A phenylalanine near the C-terminus marks this site on the T6SS transcription factor RovC-like DNA binding domain-containing protein from Hyphomicrobiales. Both chains of the starting antibody Fv touch its ring.

Target sequence: MNGSTGTDGTQSSTLRDEVPWSESLTSYDRQHFKIYLRILDACADNASEEEMAHRILGIDPSIEPVRAKKALRSHIDRANWMVTTGYKELFAG

Starting design: VH: QVQLVQSGAEVKKPGSSVKVSCKASGYTFTDAAISWVRQAPGQGLEYLGIILPEFDYANYNEKFKGRVTITADKSTSTAYMELSSLRSEDTAVYYCARRELSFDKGAPKKHVWGQGTMVTVSS VL: DVVMTQSPLSLPVTLGQPASISCRSSQSLSGGGVPGILYWFQQRPGQSPRRLIYKTSNRDSGVPDRFSGSGSGTDFTLKISRVEAEDVGVYYCMQQNLLSPTFGQGTKLEIK

Co-folded model of the target and the binder:
């Protein structure tokens, strides 16, 4: 999966290693909401962090172990925020 | 007007499957979620699952996991619920319902249920 | 799963009198790991359910102001200040966490 952000006119929404953080829903959240849902499912199934980084974020922990851990932690933190806080904003009515 | 129109009543034998459709109109189909709820005769409401068409993601009530499949066809703005291995206890009216997502600030805010689809399972 | 328990299950009311329906959740909807949003639905005889109240106390469009919702934590209440004939039906509370709603058993409101 393409995991970088570019300004060269690419159409793909690119995963970032560090989720843009806000107290409100962001455009990144909209573009990658499926990632948060997959993380929550994987955590419920007790998947390892290495497995989640590889399978969900597309970052091979055997090649890029530091990047895999950092990116996964950032996305887990945002997914947890979504469960506890952001979902209230998500469901408008 | 936001509208959900469901397919017609079905009579099924035990062990077979049923697939109910839910055609959405009056809004951009990917701006909202579609949930599925059933109601057995004289009984209360029971959640089956939900689909988020924008994200190609479905989630199911654990009670029905393995027997229920919820899908969507974006080209026709139609959601589907398929229930397999039918039993007499599955006799119910099946509803789809729209859940607005806040990602689209221009979407209509109406909460809408389909008209219901009676599924009767009898030998 | 979050279990929603309604009381009473049957509610006969005289026209013009108030009605009150209680809903209790098995876990707090405002705290813990997976909090939920509280809704109330009305189902008139022979009809699809209709949303009355969202997010505990907000009336949906077209819902008369004689309907009000309140509560927090595990205890929630729907009140009808003066029951009218058109209010006959079954009332359900529902909690919505991120994706997995659960309903109360329903309260059948009837005119005496």
């Amino acid at each position: 999966m393409n995991g970088s952000t570019g300004t060269d006119g690419t159409q793909s929404s690119t995963l970032r290693d560090e989720v843009p953080w806000s107290e409100s829903l962001t455009s990144y959240d909209r573009q990658h909401f499926k990632i948060y849902l997959r993380i929550l499912d994987a955590c419920a199934d007790n998947a390892s962090e290495e497995e989640m980084a590889h399978r969900i974020l597309g970052i091979d922990p055997s090649i890029e172990p530091v990047r895999a851990k950092k990116a996964l932690r950032s996305h887990i933190d945002r997914a947890n925020w979504m469960v506890t806080t952001g979902y209230k904003e998500l469901f408008a009515g | 007007q936001v509208q959900l129109v469901q397919s017609g009543a079905e009579v099924k034998k035990p062990g077979s499957s049923v697939k109910v459709s839910c055609k959405a109109s009056g809004y951009t189909f990917t701006d909202a979620a579609i949930s599925w709820v059933r109601q057995a005769p004289g009984q209360g409401l029971e959640y089956l699952g939900i689909i988020l068409p924008e994200f190609d993601y479905a989630n199911y009530n654990e009670k029905f996991k393995g027997r229920v499949t919820i899908t969507a066809d974006k080209s026709t703005s139609t959601a589907y619920m398929e229930l397999s291995s039918l039993r007499s206890e599955d006799t119910a009216v099946y509803y789809c319902a729209r859940r607005e997502l806040s990602f689209d600030k221009g979407a209509p805010k109406k909460h809408v249920w389909g008209q219901g689809t009676m599924v009767t399972v009898s030998s | 799963d979050v279990v929603m328990t309604q009381s009473p299950l049957s509610l006969p009311v005289t026209l013009g009198q108030p009605a009150s329906i209680s809903c209790r959740s098995s876990q707090s909807l405002s705290g813990g790991g997976v909090p939920g949003i509280l809704y109330w639905f009305q189902q008139r005889p022979g009809q699809s359910p209709r949303r009355l109240i969202y997010k505990t106390s907000n009336r949906d469009s077209g819902v008369p102001d004689r309907f009000s919702g309140s509560g927090s934590g595990t205890d929630f209440t729907l009140k009808i200040s003066r029951v009218e004939a058109e209010d006959v039906g079954v009332y359900y509370c529902m909690q919505q966490n991120l994706l997995s709603p659960t309903f109360g058993q329903g309260t059948k409101l009837e005119i005496k």

All structures and binding outcomes here are computed, and none has been checked by experiment. Antibody residues are marked HC (heavy chain) or LC (light chain) and numbered sequentially along each chain; unmarked residues belong to the target.

## Step 1: LC P35G

With LC P35G in CDR-L1, predicted affinity decreases. The proline rests on T84 and Y87, and its backbone hydrogen-bonds to Y87. The glycine variant cannot be placed reliably, perhaps because the loop becomes more flexible.

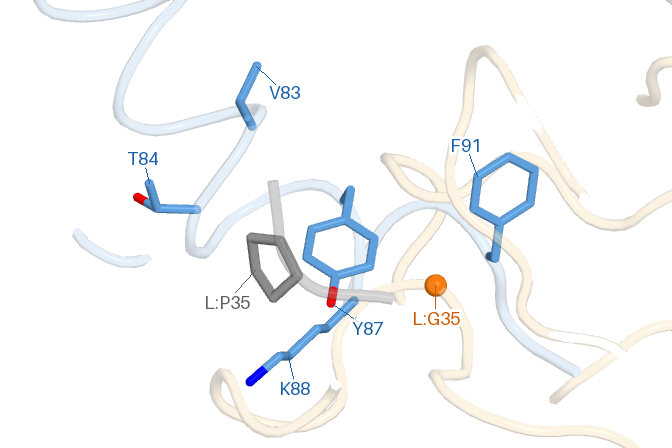
LC P35G overlaid on the earlier pose, with the old side chain gray, the new residue orange and target residues including T84 and Y87 blue. In every panel, a dashed line is a polar contact in that particular model; the description keeps to bonds found in a majority of the models.

## Step 2: LC Y39T

LC Y39T, also in CDR-L1, underperforms the starting design in silico. The tyrosine hydrogen-bonds to the backbone of G93, the target's last residue. Threonine is probably too short to reach it, though no dependable pose confirms this.

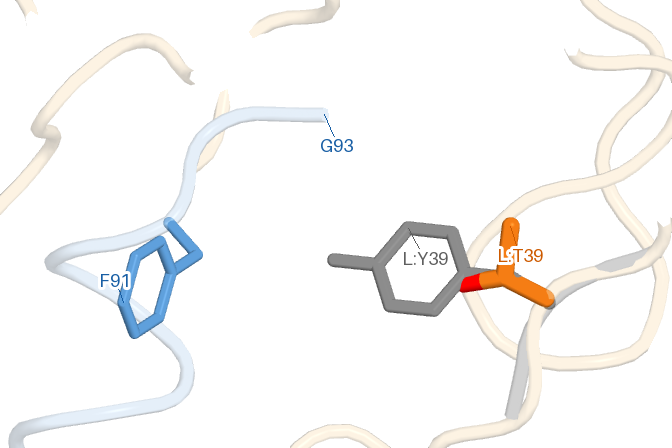
LC Y39T laid onto the earlier pose, beside F91 and G93.

## Step 3: HC F55Y

HC F55Y in CDR-H2 is predicted to bind better and becomes the best design so far. Tyrosine keeps the phenylalanine's packing against F33 and K34, adds a hydrogen bond to the R30 backbone, and bonds to K34 through its own backbone. The added hydroxyl plausibly anchors the ring, outweighing a lost contact between LC I37 and F91.

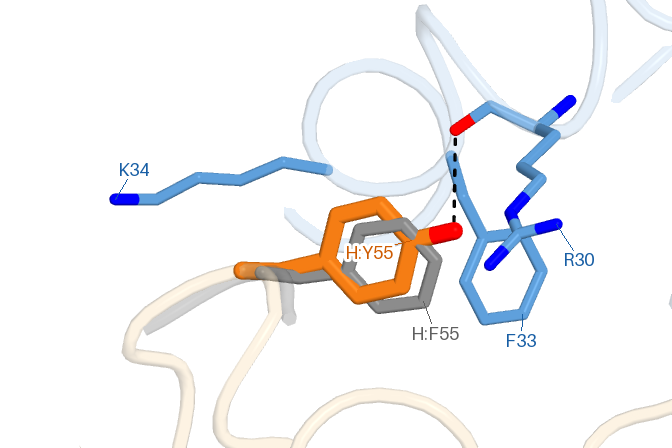
HC F55Y with R30, F33 and K34.

## Step 4: HC Y55M

Predicted affinity decreases sharply with HC Y55M, so tyrosine stays. No reliable pose emerges. Methionine lacks both the hydroxyl and the flat ring that phenylalanine and tyrosine lay against F33 and K34, which suggests this surface prefers an aromatic partner.

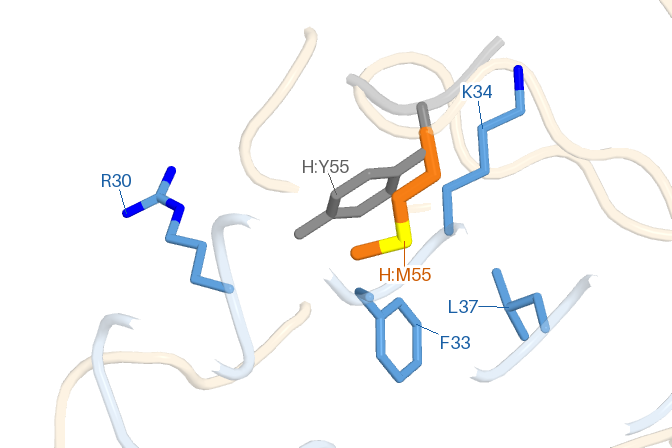
HC Y55M on the earlier pose, near R30, F33, K34 and L37.

## Step 5: HC F103Y

HC F103Y in CDR-H3 is predicted to bind far worse. The phenylalanine nestles among L25, D29, R30, F33 and L90, while the variant's placement is uncertain. A hydroxyl may be hard to fit or costly to bury here.

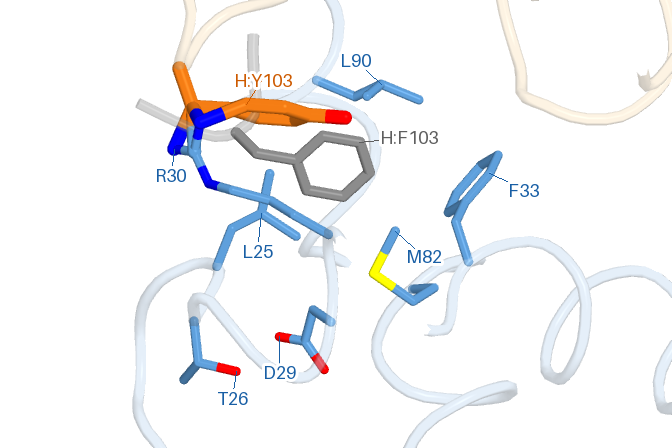
HC F103Y among L25, D29, R30, F33 and L90.

## Step 6: LC N97I

The CDR-L3 substitution LC N97I underperforms in silico. Asparagine only grazes Y87 and F91; isoleucine grazes Y87 alone, while LC L99 gains packing on F91. These small shifts do not explain the decline.

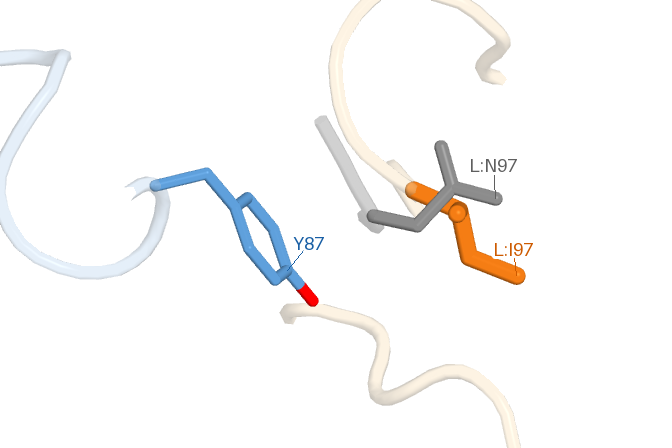
LC N97I beside Y87.

## Step 7: HC Y57W

HC Y57W in CDR-H2 leaves predicted affinity about the same and is not kept. Either ring packs against L37 and D41 and hydrogen-bonds to D41, so tryptophan seems able to do the same job. Changes elsewhere may cancel out: gains include LC V34 contacts with K88, and losses include the HC D31 salt bridge to R30 and HC L52 packing on F33.

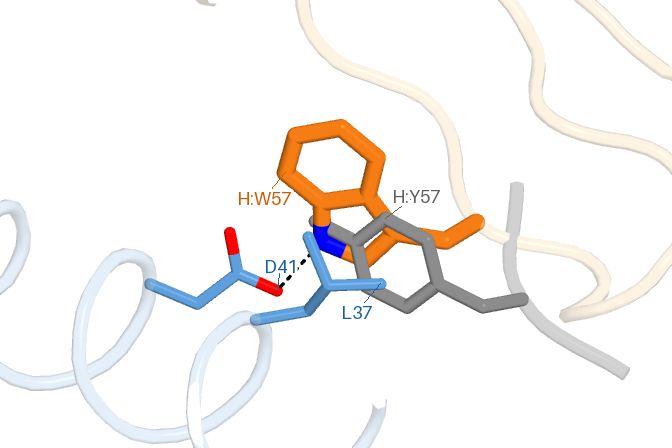
HC Y57W with L37 and D41.

## Step 8: HC F103L

HC F103L underperforms by a wide margin in silico. The complex is too uncertain to show new contacts. Leucine is still hydrophobic, but probably cannot fill the space between L25, F33 and L90 as the phenyl ring does.

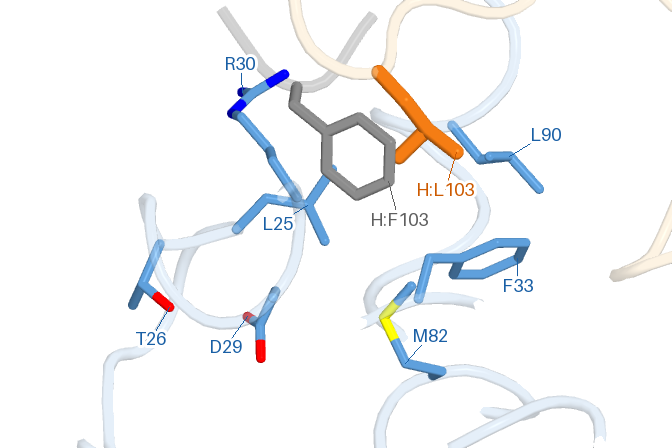
HC F103L surrounded by L25, D29, R30, F33 and L90.

## Step 9: LC N97S

Predicted affinity increases with LC N97S, which is carried forward alongside HC F55Y. Like asparagine, serine only brushes Y87 and F91, but CDR-L1 changes its grip. The backbones of LC G31 and LC V34 now hydrogen-bond to K88, LC I37 regains F91, and LC P35 leaves T84 and Y87. A small side chain may give that loop room to settle, which would also fit the result for bulkier isoleucine.

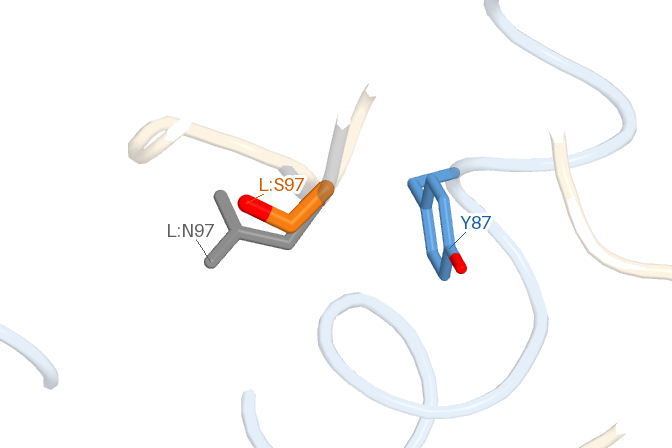
LC N97S next to Y87.

## Step 10: HC L52V

HC L52V in CDR-H2 is predicted to bind much worse. Leucine leans on F33, and the valine variant has no trustworthy pose. Shorter and branched closer to the backbone, valine may fall short of that ring.

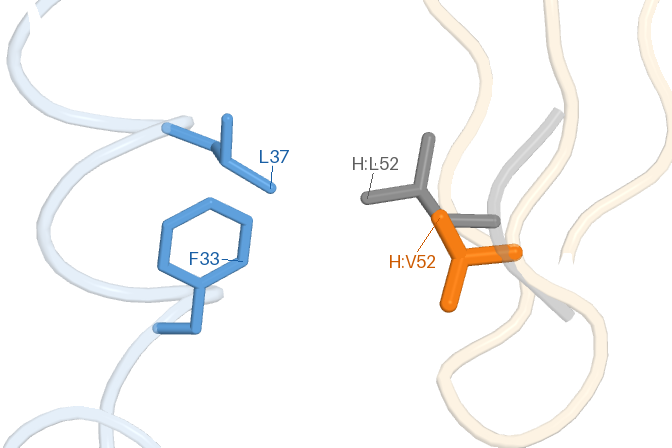
HC L52V superimposed on the earlier pose, with F33 and L37.

## Step 11: LC L98F

LC L98F in CDR-L3 outperforms the best design so far in silico and is kept. Leucine touches M82, V83 and Y87; phenylalanine holds these and extends to F33, L37 and L40. The larger ring appears to fill a hydrophobic patch between helices. Elsewhere, LC Y39 gains a hydrogen bond to the F91 backbone, and LC L99 loses its packing on L37.

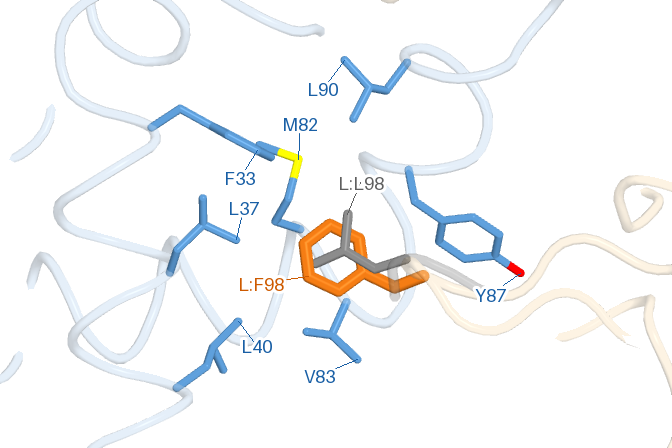
LC L98F with F33, L37, L40, M82, V83 and Y87.

## Step 12: LC L99V

Next door, LC L99V brings a large decrease in predicted affinity. Leucine has only glancing contact with L37 and F91, and valine makes no lasting contact. HC I50 picks up F91, but LC I37 and LC Y39 lose their hold on it, and the HC Y57 hydrogen bond to D41 disappears. The leucine may therefore act indirectly, by supporting the surrounding loops.

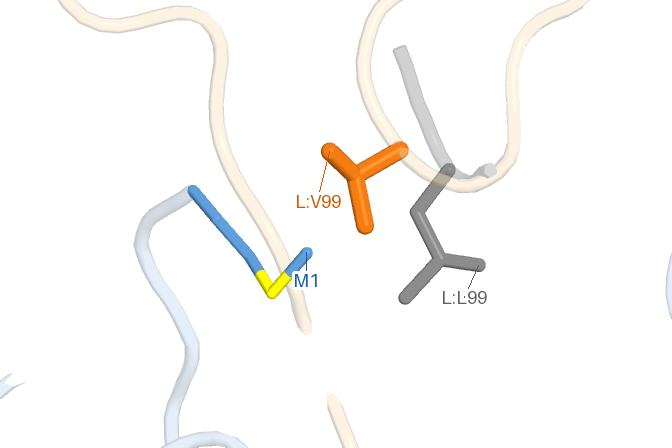
LC L99V with the old binder laid onto the new pose, and target M1 drawn.

## Step 13: HC Y57N

HC Y57N heavily underperforms in silico. No clear binding arrangement is found. Asparagine can form hydrogen bonds, but likely lacks the reach and surface that let tyrosine or tryptophan cover L37 while bonding to D41.

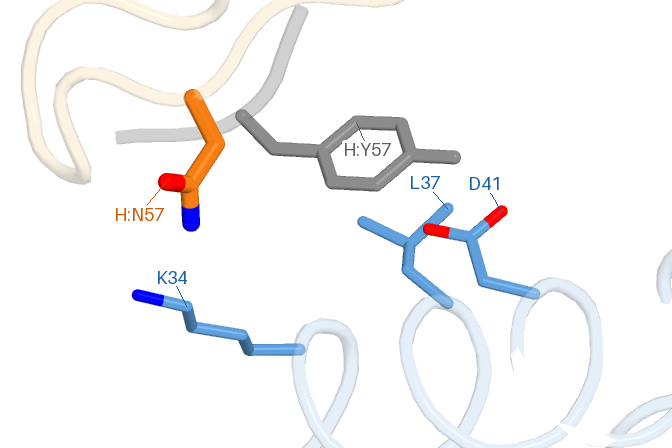
HC Y57N placed on the earlier pose, near K34, L37 and D41.

## Step 14: LC F98R

With LC F98R, the design is predicted to bind far worse. The ring's broad packing gives way to a faint touch on Y87, and LC G31 and LC V34 release K88. New CDR-H3 contacts with E89 and A92 do not compensate. A charged side chain seems poorly suited to this nonpolar patch.

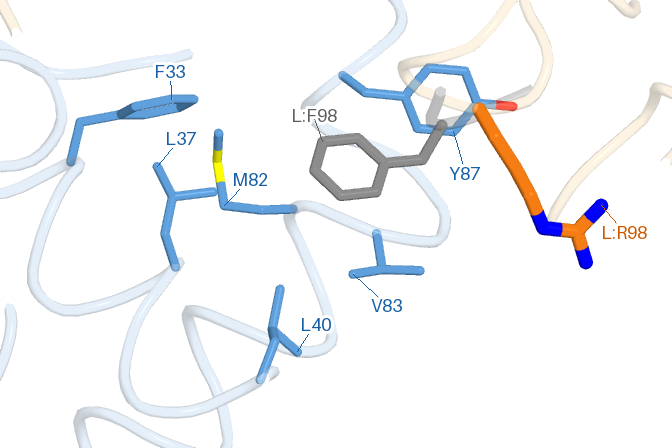
LC F98R with F33, L37, L40, M82, V83 and Y87.

## Step 15: HC R99D

Predicted affinity decreases steeply with HC R99D in CDR-H3. Arginine only skims F91 and G93, and the variant cannot be positioned with confidence, so contacts explain little. Reversing the charge might disturb the loop or repel the target's C-terminal carboxylate.

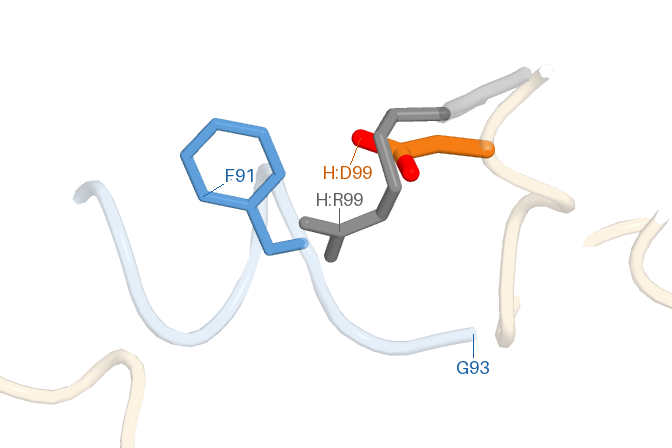
HC R99D overlaid on the earlier pose, beside F91 and G93.

## Step 16: HC F103Y

HC F103Y, now on a design carrying LC N97S/L98F, again underperforms greatly in silico. Tyrosine retains L25, R30 and L90 but loses D29 and F33. The HC D31 salt bridge to R30 also goes, as does packing by HC Y55 on K34 and LC I37 on F91. The hydroxyl probably keeps the ring from seating fully.

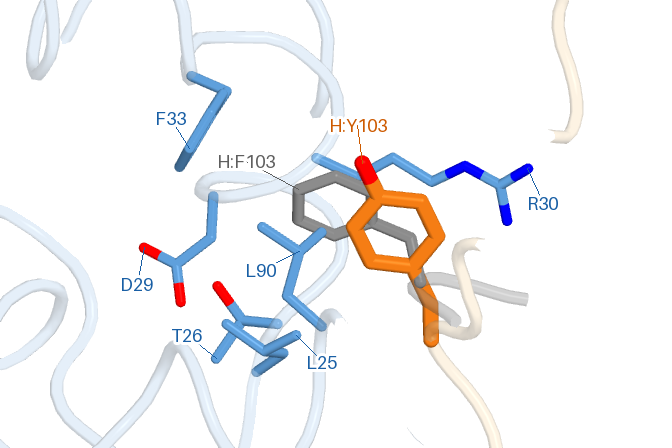
HC F103Y with L25, T26, D29, R30, F33 and L90.

## Step 17: LC F98G

LC F98G is predicted to bind much worse. Glycine gives up the ring's packing and scarcely reaches Y87 and F91. HC Y57 loses D41, although the heavy chain gains contacts with F91 and A92. Since no charge is introduced here, leaving the hydrophobic patch unfilled appears costly in itself.

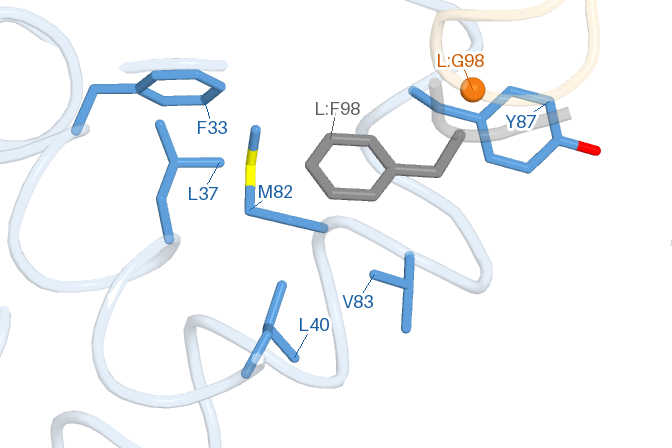
LC F98G near F33, L37, L40, M82, V83 and Y87.

## Step 18: HC L101D

A large decrease in predicted affinity follows HC L101D in CDR-H3. Aspartate still lies against L90 and F91, as leucine does, but burying a carboxylate on these nonpolar side chains is likely unfavorable. Despite some new contacts with L37 and F91, HC D31 and HC Y55 lose their bonds to R30, and HC L52 leaves F33.

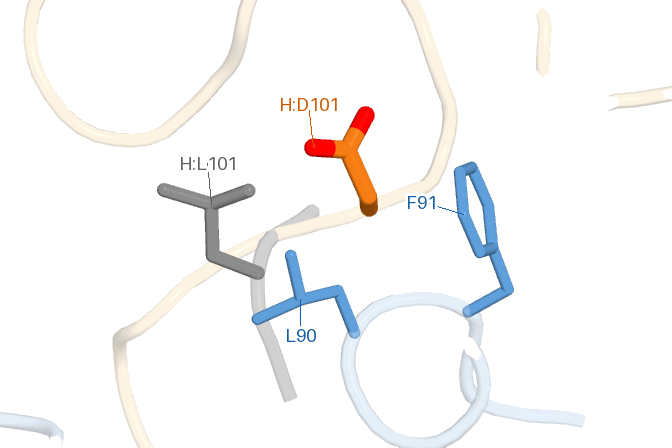
HC L101D with L90 and F91.

## The resulting design

The best design overall comes from step 11 and combines HC F55Y with LC N97S/L98F. It is predicted to bind far better than the start, and its interface is modelled with confidence.

Final design: VH: QVQLVQSGAEVKKPGSSVKVSCKASGYTFTDAAISWVRQAPGQGLEYLGIILPEYDYANYNEKFKGRVTITADKSTSTAYMELSSLRSEDTAVYYCARRELSFDKGAPKKHVWGQGTMVTVSS VL: DVVMTQSPLSLPVTLGQPASISCRSSQSLSGGGVPGILYWFQQRPGQSPRRLIYKTSNRDSGVPDRFSGSGSGTDFTLKISRVEAEDVGVYYCMQQSFLSPTFGQGTKLEIK

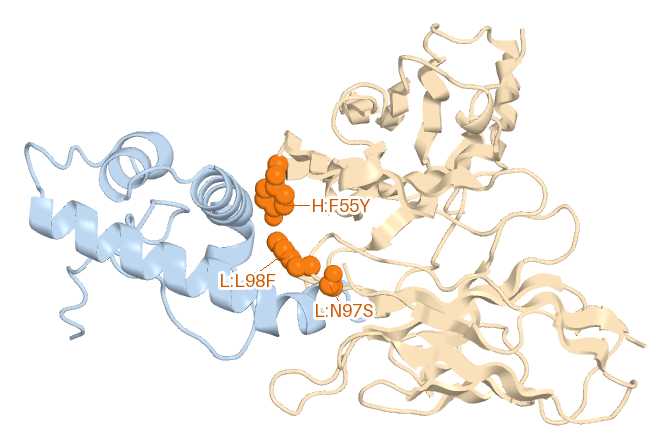
The final complex, with the target pale blue, the binder pale orange and the side chains that differ from the start as orange spheres.

## What this target wants

The predictions favor well-fitted hydrophobic side chains around F33, L37, Y87, L90 and F91: phenylalanine at HC 103 and LC 98, and leucine at HC 52 and HC 101. In CDR-H2 they favor rings that also hydrogen-bond, with tyrosine at HC 55 for the R30 backbone and tyrosine or tryptophan at HC 57 for D41.

Around this core, LC Y39 holds the target's C-terminal backbone, and HC D31 and HC E54 pair with R30, though neither acid is varied here. Positions with little direct contact matter too, with serine preferred at LC 97, leucine at LC 99 and arginine at HC 99.

The modelled results argue against placing charge on the hydrophobic patches, shortening the side chains that fill them, replacing the CDR-H2 rings with non-aromatic residues, and adding a hydroxyl at HC 103.